Student: The target is a DUF7693 domain-containing protein from Gammaproteobacteria.

Its sequence is: MPCVSSREAWQCLRDAALGILALDIVARLPDGQIEVHVDGWSLSLLLDGEGLACCTGCQSPDGRQADLEQWHRYGTNPVDHLSIWERDRIEQLLKPIPIPL

The starting minibinder is: SRMRRELEEIYEEMRRLIREEDRPELRRLFEELRRGRSEEEKERVYRRIVDRFRGVGLAFQILLVKLKRVLRRFAQ

Predicted starting complex, target first:
Amino acid sequence: MPCVSSREAWQCLRDAALGILALDIVARLPDGQIEVHVDGWSLSLLLDGEGLACCTGCQSPDGRQADLEQWHRYGTNPVDHLSIWERDRIEQLLKPIPIPL
Amino acid sequence: SRMRRELEEIYEEMRRLIREEDRPELRRLFEELRRGRSEEEKERVYRRIVDRFRGVGLAFQILLVKLKRVLRRFAQ
């Protein structure tokens, strides 16, 4: 069964960091996972005290899926392909709505 | 060292997620990981951990990500 490569999922995240695609937060889970939608992709991102740790899973618009265990087979996670700047941008997009409101 | 402490913390979390009879093997693999002299040796041991403990669950997979981050941080 073909799965989503870490590079395909990374391209989604990179485009969100660059502002080319909108990143919509769908859910925030108690364990630190944040479910997002980007251009028809669904991704789960783990944010911990050190920042964006990994992508734990995704589903492409055409229904292909991948998860953390499948990506370990190939040695990298989509988050690993992000530059420091891109990672910081994603982390900012994932933060709760800033005050002042 | 900071590396040794971080590895020990990850080991302690991983051992709680696997069967008790498998814990000696994980300990041996972590000792090999710590003793590895090169990045290639450490990567080889890391992959043995990944392959040996397939199917343990998401929590273990997240710990594997953290382990790899520690190894990469101290390889640079």

Tutor: Every structure and binding outcome here is a computed prediction, with no experiment behind it.

Student: Binder L58, on helix 4, only grazes target Q33, T56 and L68. I only have budget for variants that improve binding. Does L58->K qualify?

Tutor: It doesn't; predicted binding is about flat. The variant has no reliable docked position, so the lysine's contacts are unknown. The starting design remains the parent sequence, on which new variants are built.

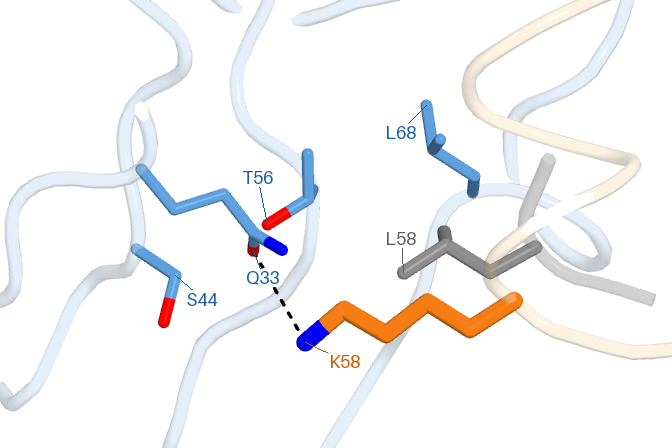
L58->K, with the old side chain gray, the new one orange, and target Q33, S44, T56 and L68 blue. Each close-up shows one of several predicted models, with close polar atoms joined by dashes; only those that persist from model to model count as bonds in the text.

Student: Binder G55, in a loop, makes a backbone hydrogen bond to target E69. Give a verdict on G55->S: tighter, looser or the same?

Tutor: Looser, by prediction, and with no clear placement. Glycine allows backbone angles that serine disfavors, which this loop may need to reach target E69.

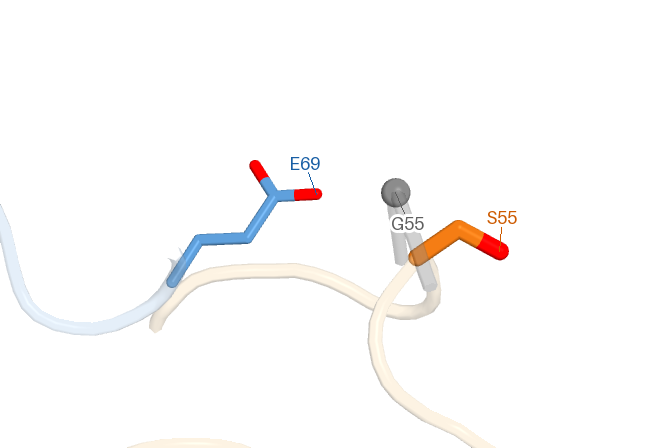
G55->S beside target E69.

Student: On helix 4, binder L64 rests against target H72, while binder R69 forms salt bridges with target D48 and E50 and touches A53. Does L64->H with R69->V do anything to binding at all?

Tutor: Yes, it weakens predicted binding and leaves the arrangement uncertain. Losing a positive charge beside two acids is a plausible cause, though either mutation could contribute.

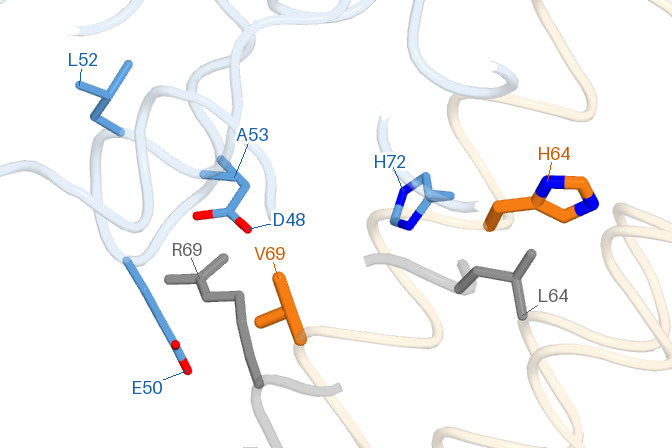
L64->H and R69->V with target D48, E50, A53 and H72.

Student: True or false: with R69->V alone, replacing that same salt-bridging arginine, the binder no longer binds as well as the parent sequence.

Tutor: True, it is predicted to bind less well. No dependable complex emerges, but this mutation is enough to hurt, probably because a short, uncharged valine cannot pair with target D48 and E50.

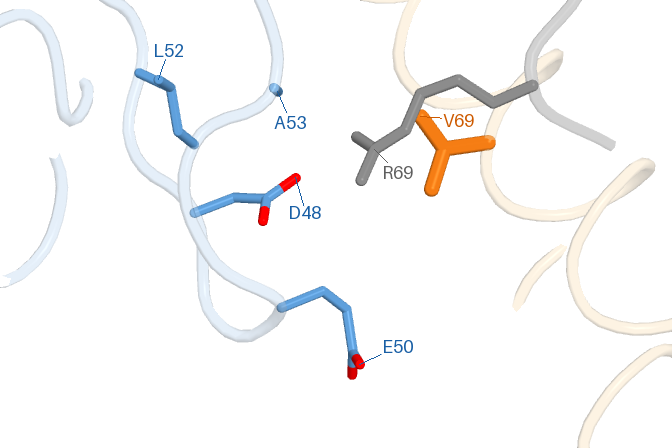
R69->V with target D48, E50, L52 and A53.

Student: On helix 4, binder Q61 lies against target L68, E69 and H72, hydrogen bonding to the histidine, and binder K66 has no steady contact. True or false: Q61->R with K66->V changes binding very little.

Tutor: False; predicted binding deteriorates, and the new contacts are unresolved. Arginine may crowd the site, or valine may unsettle the helix, and the two effects cannot be separated.

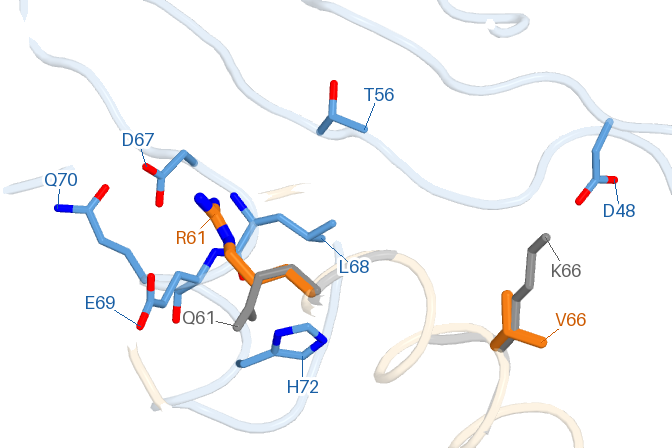
Q61->R and K66->V laid onto the parent sequence's pose, near target D48, L68, E69 and H72.

Student: Binder R54, in a loop, touches the like-charged target R73, and binder R69 pairs with target D48 and E50. How does R54->Y with R69->Q compare with the parent sequence in affinity?

Tutor: It falls short in predicted affinity and cannot be placed reliably. Any relief of repulsion at position 54 seems outweighed, perhaps because glutamine, like valine, lacks the charge for those salt bridges.

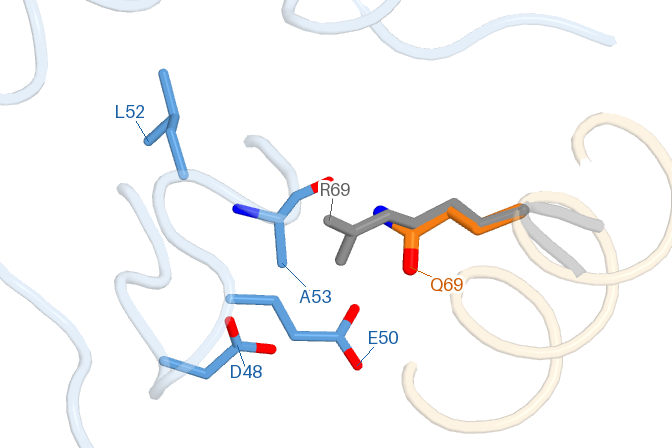
R69->Q laid onto the parent sequence's pose, near target D48, E50 and A53.

Student: Binder E6, on helix 1, has no steady contact, and binder L58 skims target Q33, T56 and L68. Does E6->R with L58->F earn a place in my budget?

Tutor: It does; predicted binding goes up, and this becomes the parent sequence. Binder R6 forms a salt bridge with target E50, F58 settles against target Q33 and T56, and binder V65 now meets target A53. A complementary charge and a ring that fills spare room could both help, but neither is tested alone.

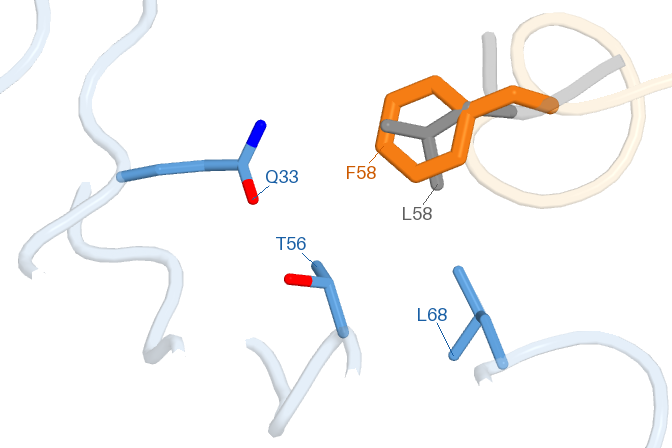
L58->F with target Q33, T56 and L68.

Student: Binder R47, on helix 3, hydrogen bonds to the backbone of target H72. Is R47->E tighter, looser or the same?

Tutor: Looser in the prediction, with no trustworthy geometry. Glutamate cannot donate a hydrogen bond to a backbone carbonyl as arginine can, and in this sequence perhaps nothing compensates.

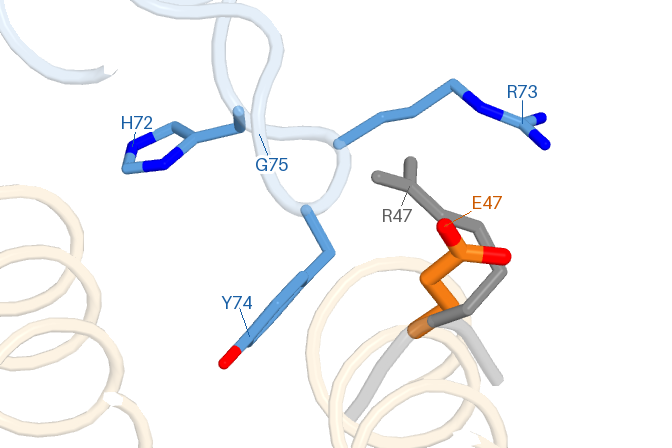
R47->E with target H72, R73, Y74 and G75.

Student: Binder E43, on helix 3, has no steady partner, R47 has that backbone bond, and Q61 sits against target L68, E69 and H72. Does combining E43->R, R47->E and Q61->M do anything to binding?

Tutor: Yes, it strengthens predicted binding, and all three enter the parent sequence. Binder R43 leans on target Y74, while E47 forms a salt bridge with target R73 and a hydrogen bond to the Y74 backbone. M61 keeps the glutamine's neighbors without its hydrogen bond. Binder E39 also gains a bond to target Y74, and binder Y46 engages target H72 and R73. In exchange, binder G55, L64 and V65 give up contacts with target E69, H72 and A53, respectively.

Since R47->E hurts alone, context matters. Arginine at 43 may accommodate E47, one helical turn away, better than another glutamate does, though methionine may also contribute.

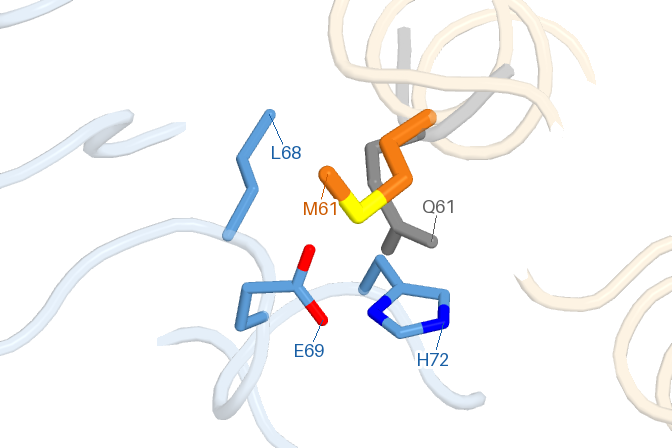
Q61->M with target L68, E69 and H72.

Student: Binder M61 now covers target L68, E69 and H72. The binder's own R73, on helix 4, holds target E50 by a salt bridge and a backbone hydrogen bond. True or false: with M61->N and R73->N, binding falls below that of the parent sequence.

Tutor: True, it is predicted to bind far less well. Binder N61 still touches target L68 and H72 and hydrogen bonds to E69, but binder N73 has no steady partner, and F58 loses target L68. Reduced nonpolar coverage and the lost salt bridge are both plausible causes.

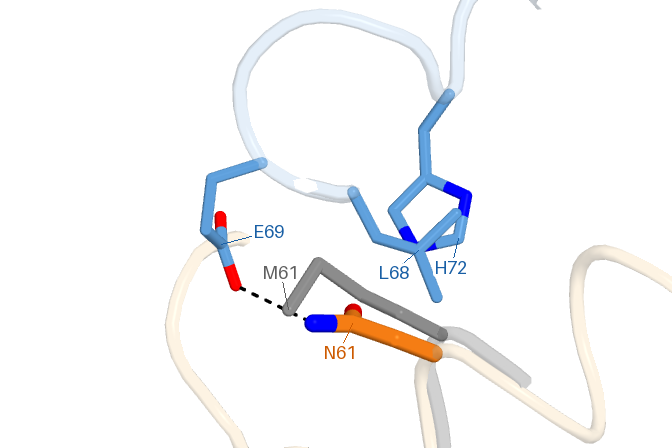
M61->N with target L68, E69 and H72.

Student: Binder G36, in a loop, and K42, on helix 3, have no lasting contacts, whereas M61 meets target L68, E69 and H72. True or false: G36->N, K42->Y and M61->Q together change binding very little.

Tutor: False; predicted binding deteriorates sharply, and the binder has no settled position. That fits a preference for methionine at 61, but the other mutations could disturb the binder's own fold.

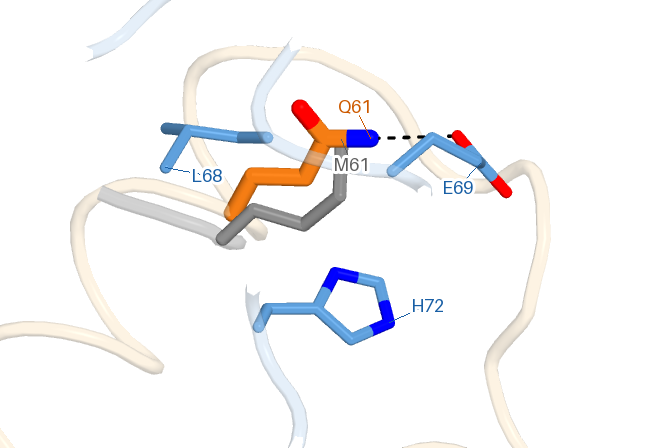
M61->Q with target L68, E69 and H72.

Student: Binder R72, on helix 4, touches target Y74 and forms a salt bridge with target D80. How does R72->E compare with the parent sequence?

Tutor: Its predicted affinity falls short. The glutamate puts a negative charge close to target D80, so an attraction probably becomes a repulsion.

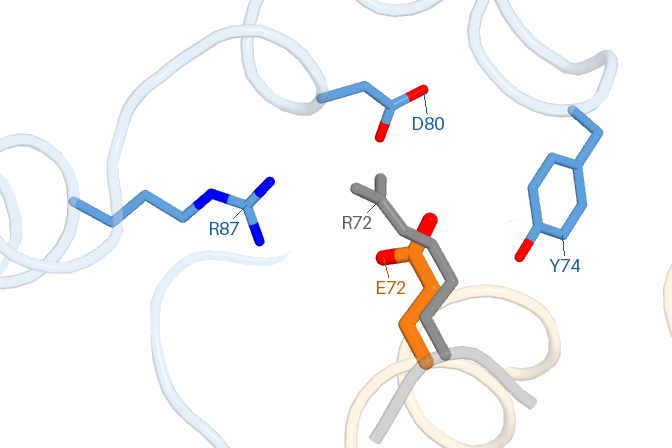
R72->E with target Y74, D80 and R87.

Student: Binder M61 lies across target L68, E69 and H72, and binder L64 now just brushes that histidine. Does M61->I with L64->Q qualify for my budget?

Tutor: It doesn't; predicted binding drops a long way, with no dependable view of the contacts. Branched isoleucine may fit less well than flexible methionine despite also being nonpolar, although L64->Q could share the blame.

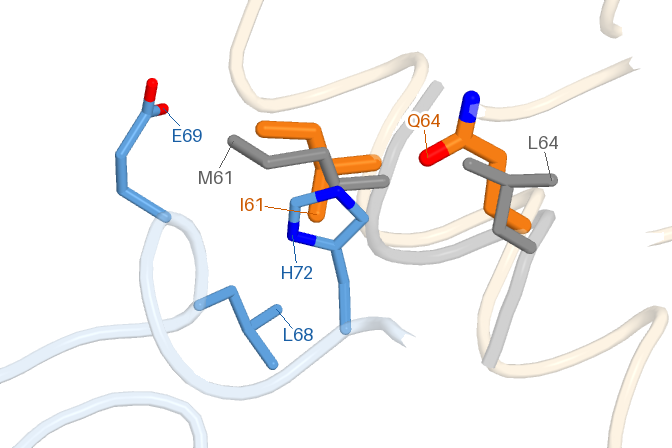
M61->I and L64->Q with target L68, E69 and H72.

Student: On helix 3, binder E47 and D51 form salt bridges with target R73, and E47 also bonds to the target's Y74 backbone. On helix 4, binder K68 touches target Y74 and pairs with D80. What is the verdict on E47->I, D51->S and K68->Q together?

Tutor: Much looser, as modelled, and without a clear docking. The mutations remove charged partners for both target R73 and D80, which may explain the fall, but their separate shares are unknown.

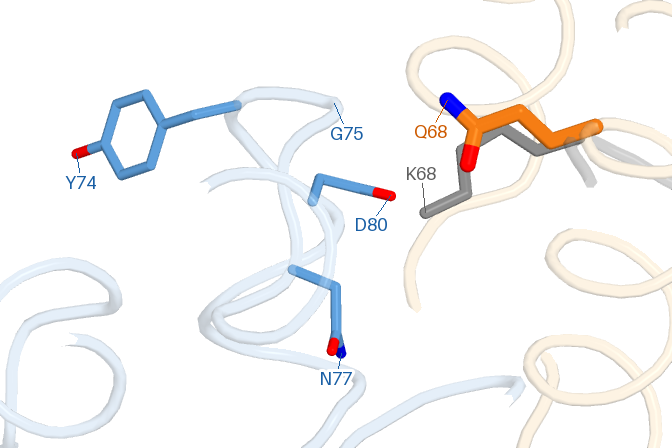
K68->Q with target Y74, G75, N77 and D80.

Student: Does K68->N alone, replacing that lysine beside target Y74 and D80, do anything to binding?

Tutor: Yes, it greatly strengthens predicted binding and joins the parent sequence. Binder N68 hydrogen bonds to target D80 and the backbone of G75. Binder L71 now reaches target Y74, and binder R72 reaches target G75, although binder F58 loses target T56 and binder R73 loses its salt bridge to target E50. The short amide probably lets helix 4 sit closer to the target loop, which can be worth more than a long lysine's salt bridge.

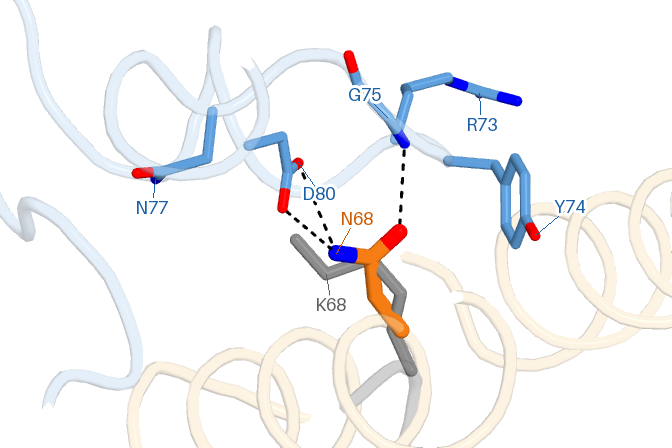
K68->N with target Y74, G75, N77 and D80.

Student: Binder R43 and L71, on helices 3 and 4, both touch target Y74. Binder R73 bonds to the backbone of target E50 and lies near the like-charged target R87. True or false: with R43->A, L71->F and R73->H, the binder no longer matches the parent sequence.

Tutor: True, predicted binding is far weaker. Binder A43 still touches target Y74, but F71 and H73 have no steady contacts, and binder N68 and R72 both lose target G75. The fit around that loop seems to suffer, though no single mutation can be blamed.

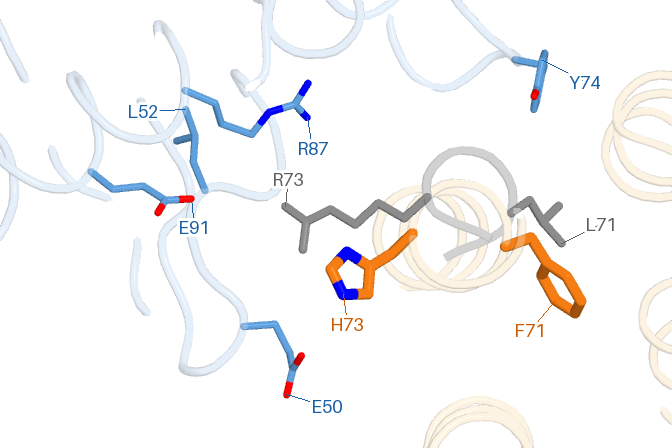
R73->H and L71->F with target E50, Y74 and R87.

Student: Binder E47 engages target R73 and the Y74 backbone. On helix 4, binder I62 sits against target L46 and L68, while binder R69 holds target D48, A53 and the G51 backbone. True or false: E47->K, I62->K and R69->F together change binding very little.

Tutor: False; predicted binding deteriorates greatly, and no reliable arrangement remains. Each could hurt: one lysine would face positive target R73, the other would bring charge to two leucines, and phenylalanine cannot form a salt bridge.

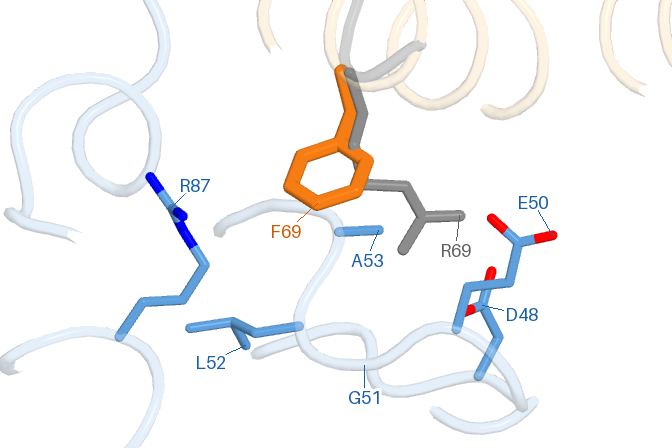
R69->F laid onto the parent sequence's pose, near target D48, E50, G51 and A53.

Student: Binder R43 rests on target Y74. How does R43->T compare with the parent sequence in affinity?

Tutor: It falls far short in the prediction. Threonine still touches target Y74, and while binder R72 loses target G75, other contacts appear, including a salt bridge from binder R69 to target E50. The contacts do not explain so large a drop.

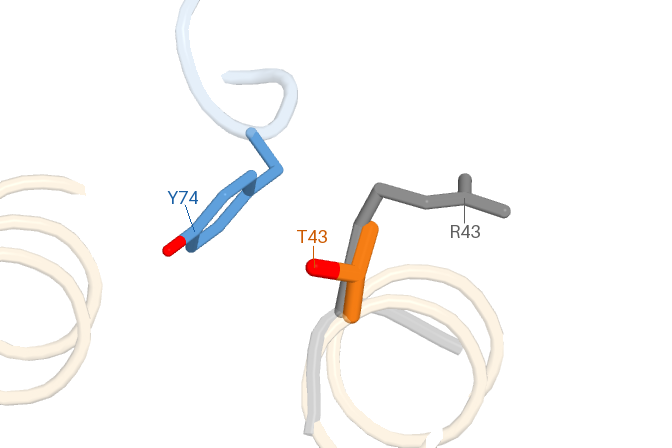
R43->T beside target Y74.

Student: Binder I62 touches target L46 and L68. Binder R72 lies along target Y74, G75 and D80, holding D80 by a salt bridge and a backbone hydrogen bond. Does I62->V with R72->A qualify for my budget?

Tutor: It doesn't; predicted binding goes down steeply. Binder V62 keeps target L46 but loses L68, binder A72 has no steady contact, and binder L71 slips off target Y74. Both shorter side chains give up contacts, so both may contribute.

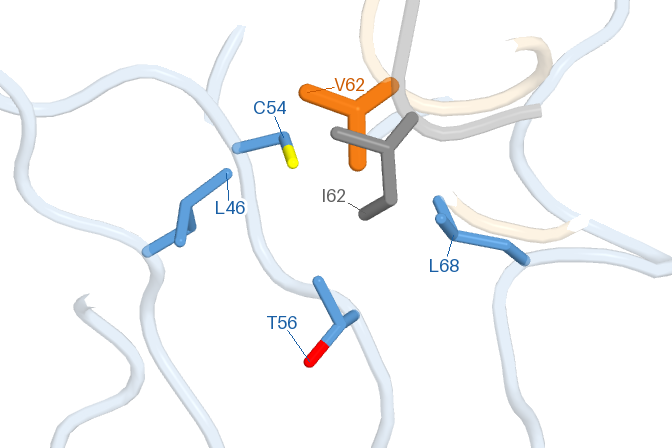
I62->V with target L46, C54, T56 and L68.

Student: Which design comes out best overall?

Tutor: The one carrying E6->R, E43->R, R47->E, L58->F, Q61->M and K68->N. Its interface is confidently modelled, and it is predicted to bind far better than the starting design.

Its sequence is: SRMRRRLEEIYEEMRRLIREEDRPELRRLFEELRRGRSEEEKRRVYERIVDRFRGVGFAFMILLVKLNRVLRRFAQ

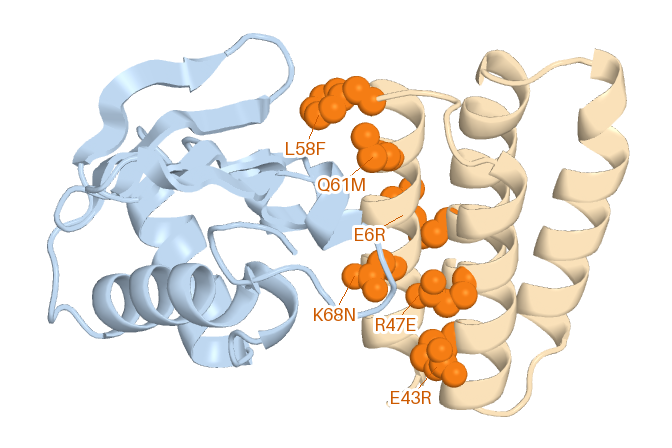
The final complex, with the target pale blue, the binder pale orange, and side chains that differ from the start as orange spheres.

Student: What does this target want from a binder?

Tutor: The predictions favor nonpolar side chains on helix 4, with binder F58, M61, I62 and V65 covering the surface formed by target L46, C54, L68 and H72. Every replacement of M61 fares much worse, though always alongside other mutations.

They also favor matched charges. Binder R6, K66 and R69 meet the acidic target D48 and E50, binder R72 pairs with target D80, and binder E47 and D51 share target R73. The glutamate at 47 appears in an improvement only together with R43 and M61.

Around target Y74 and G75, they favor a close fit from binder E39, R43, Y46, L71 and R72, with a short asparagine at 68 hydrogen bonding to the target's G75 backbone and D80. That asparagine gives the clearest gain from a single mutation.

The changes they most clearly disfavor in the binder are exchanging R69 for an uncharged residue, reversing the charge at 72, shortening R43 to threonine and, in the starting design, replacing G55 with serine.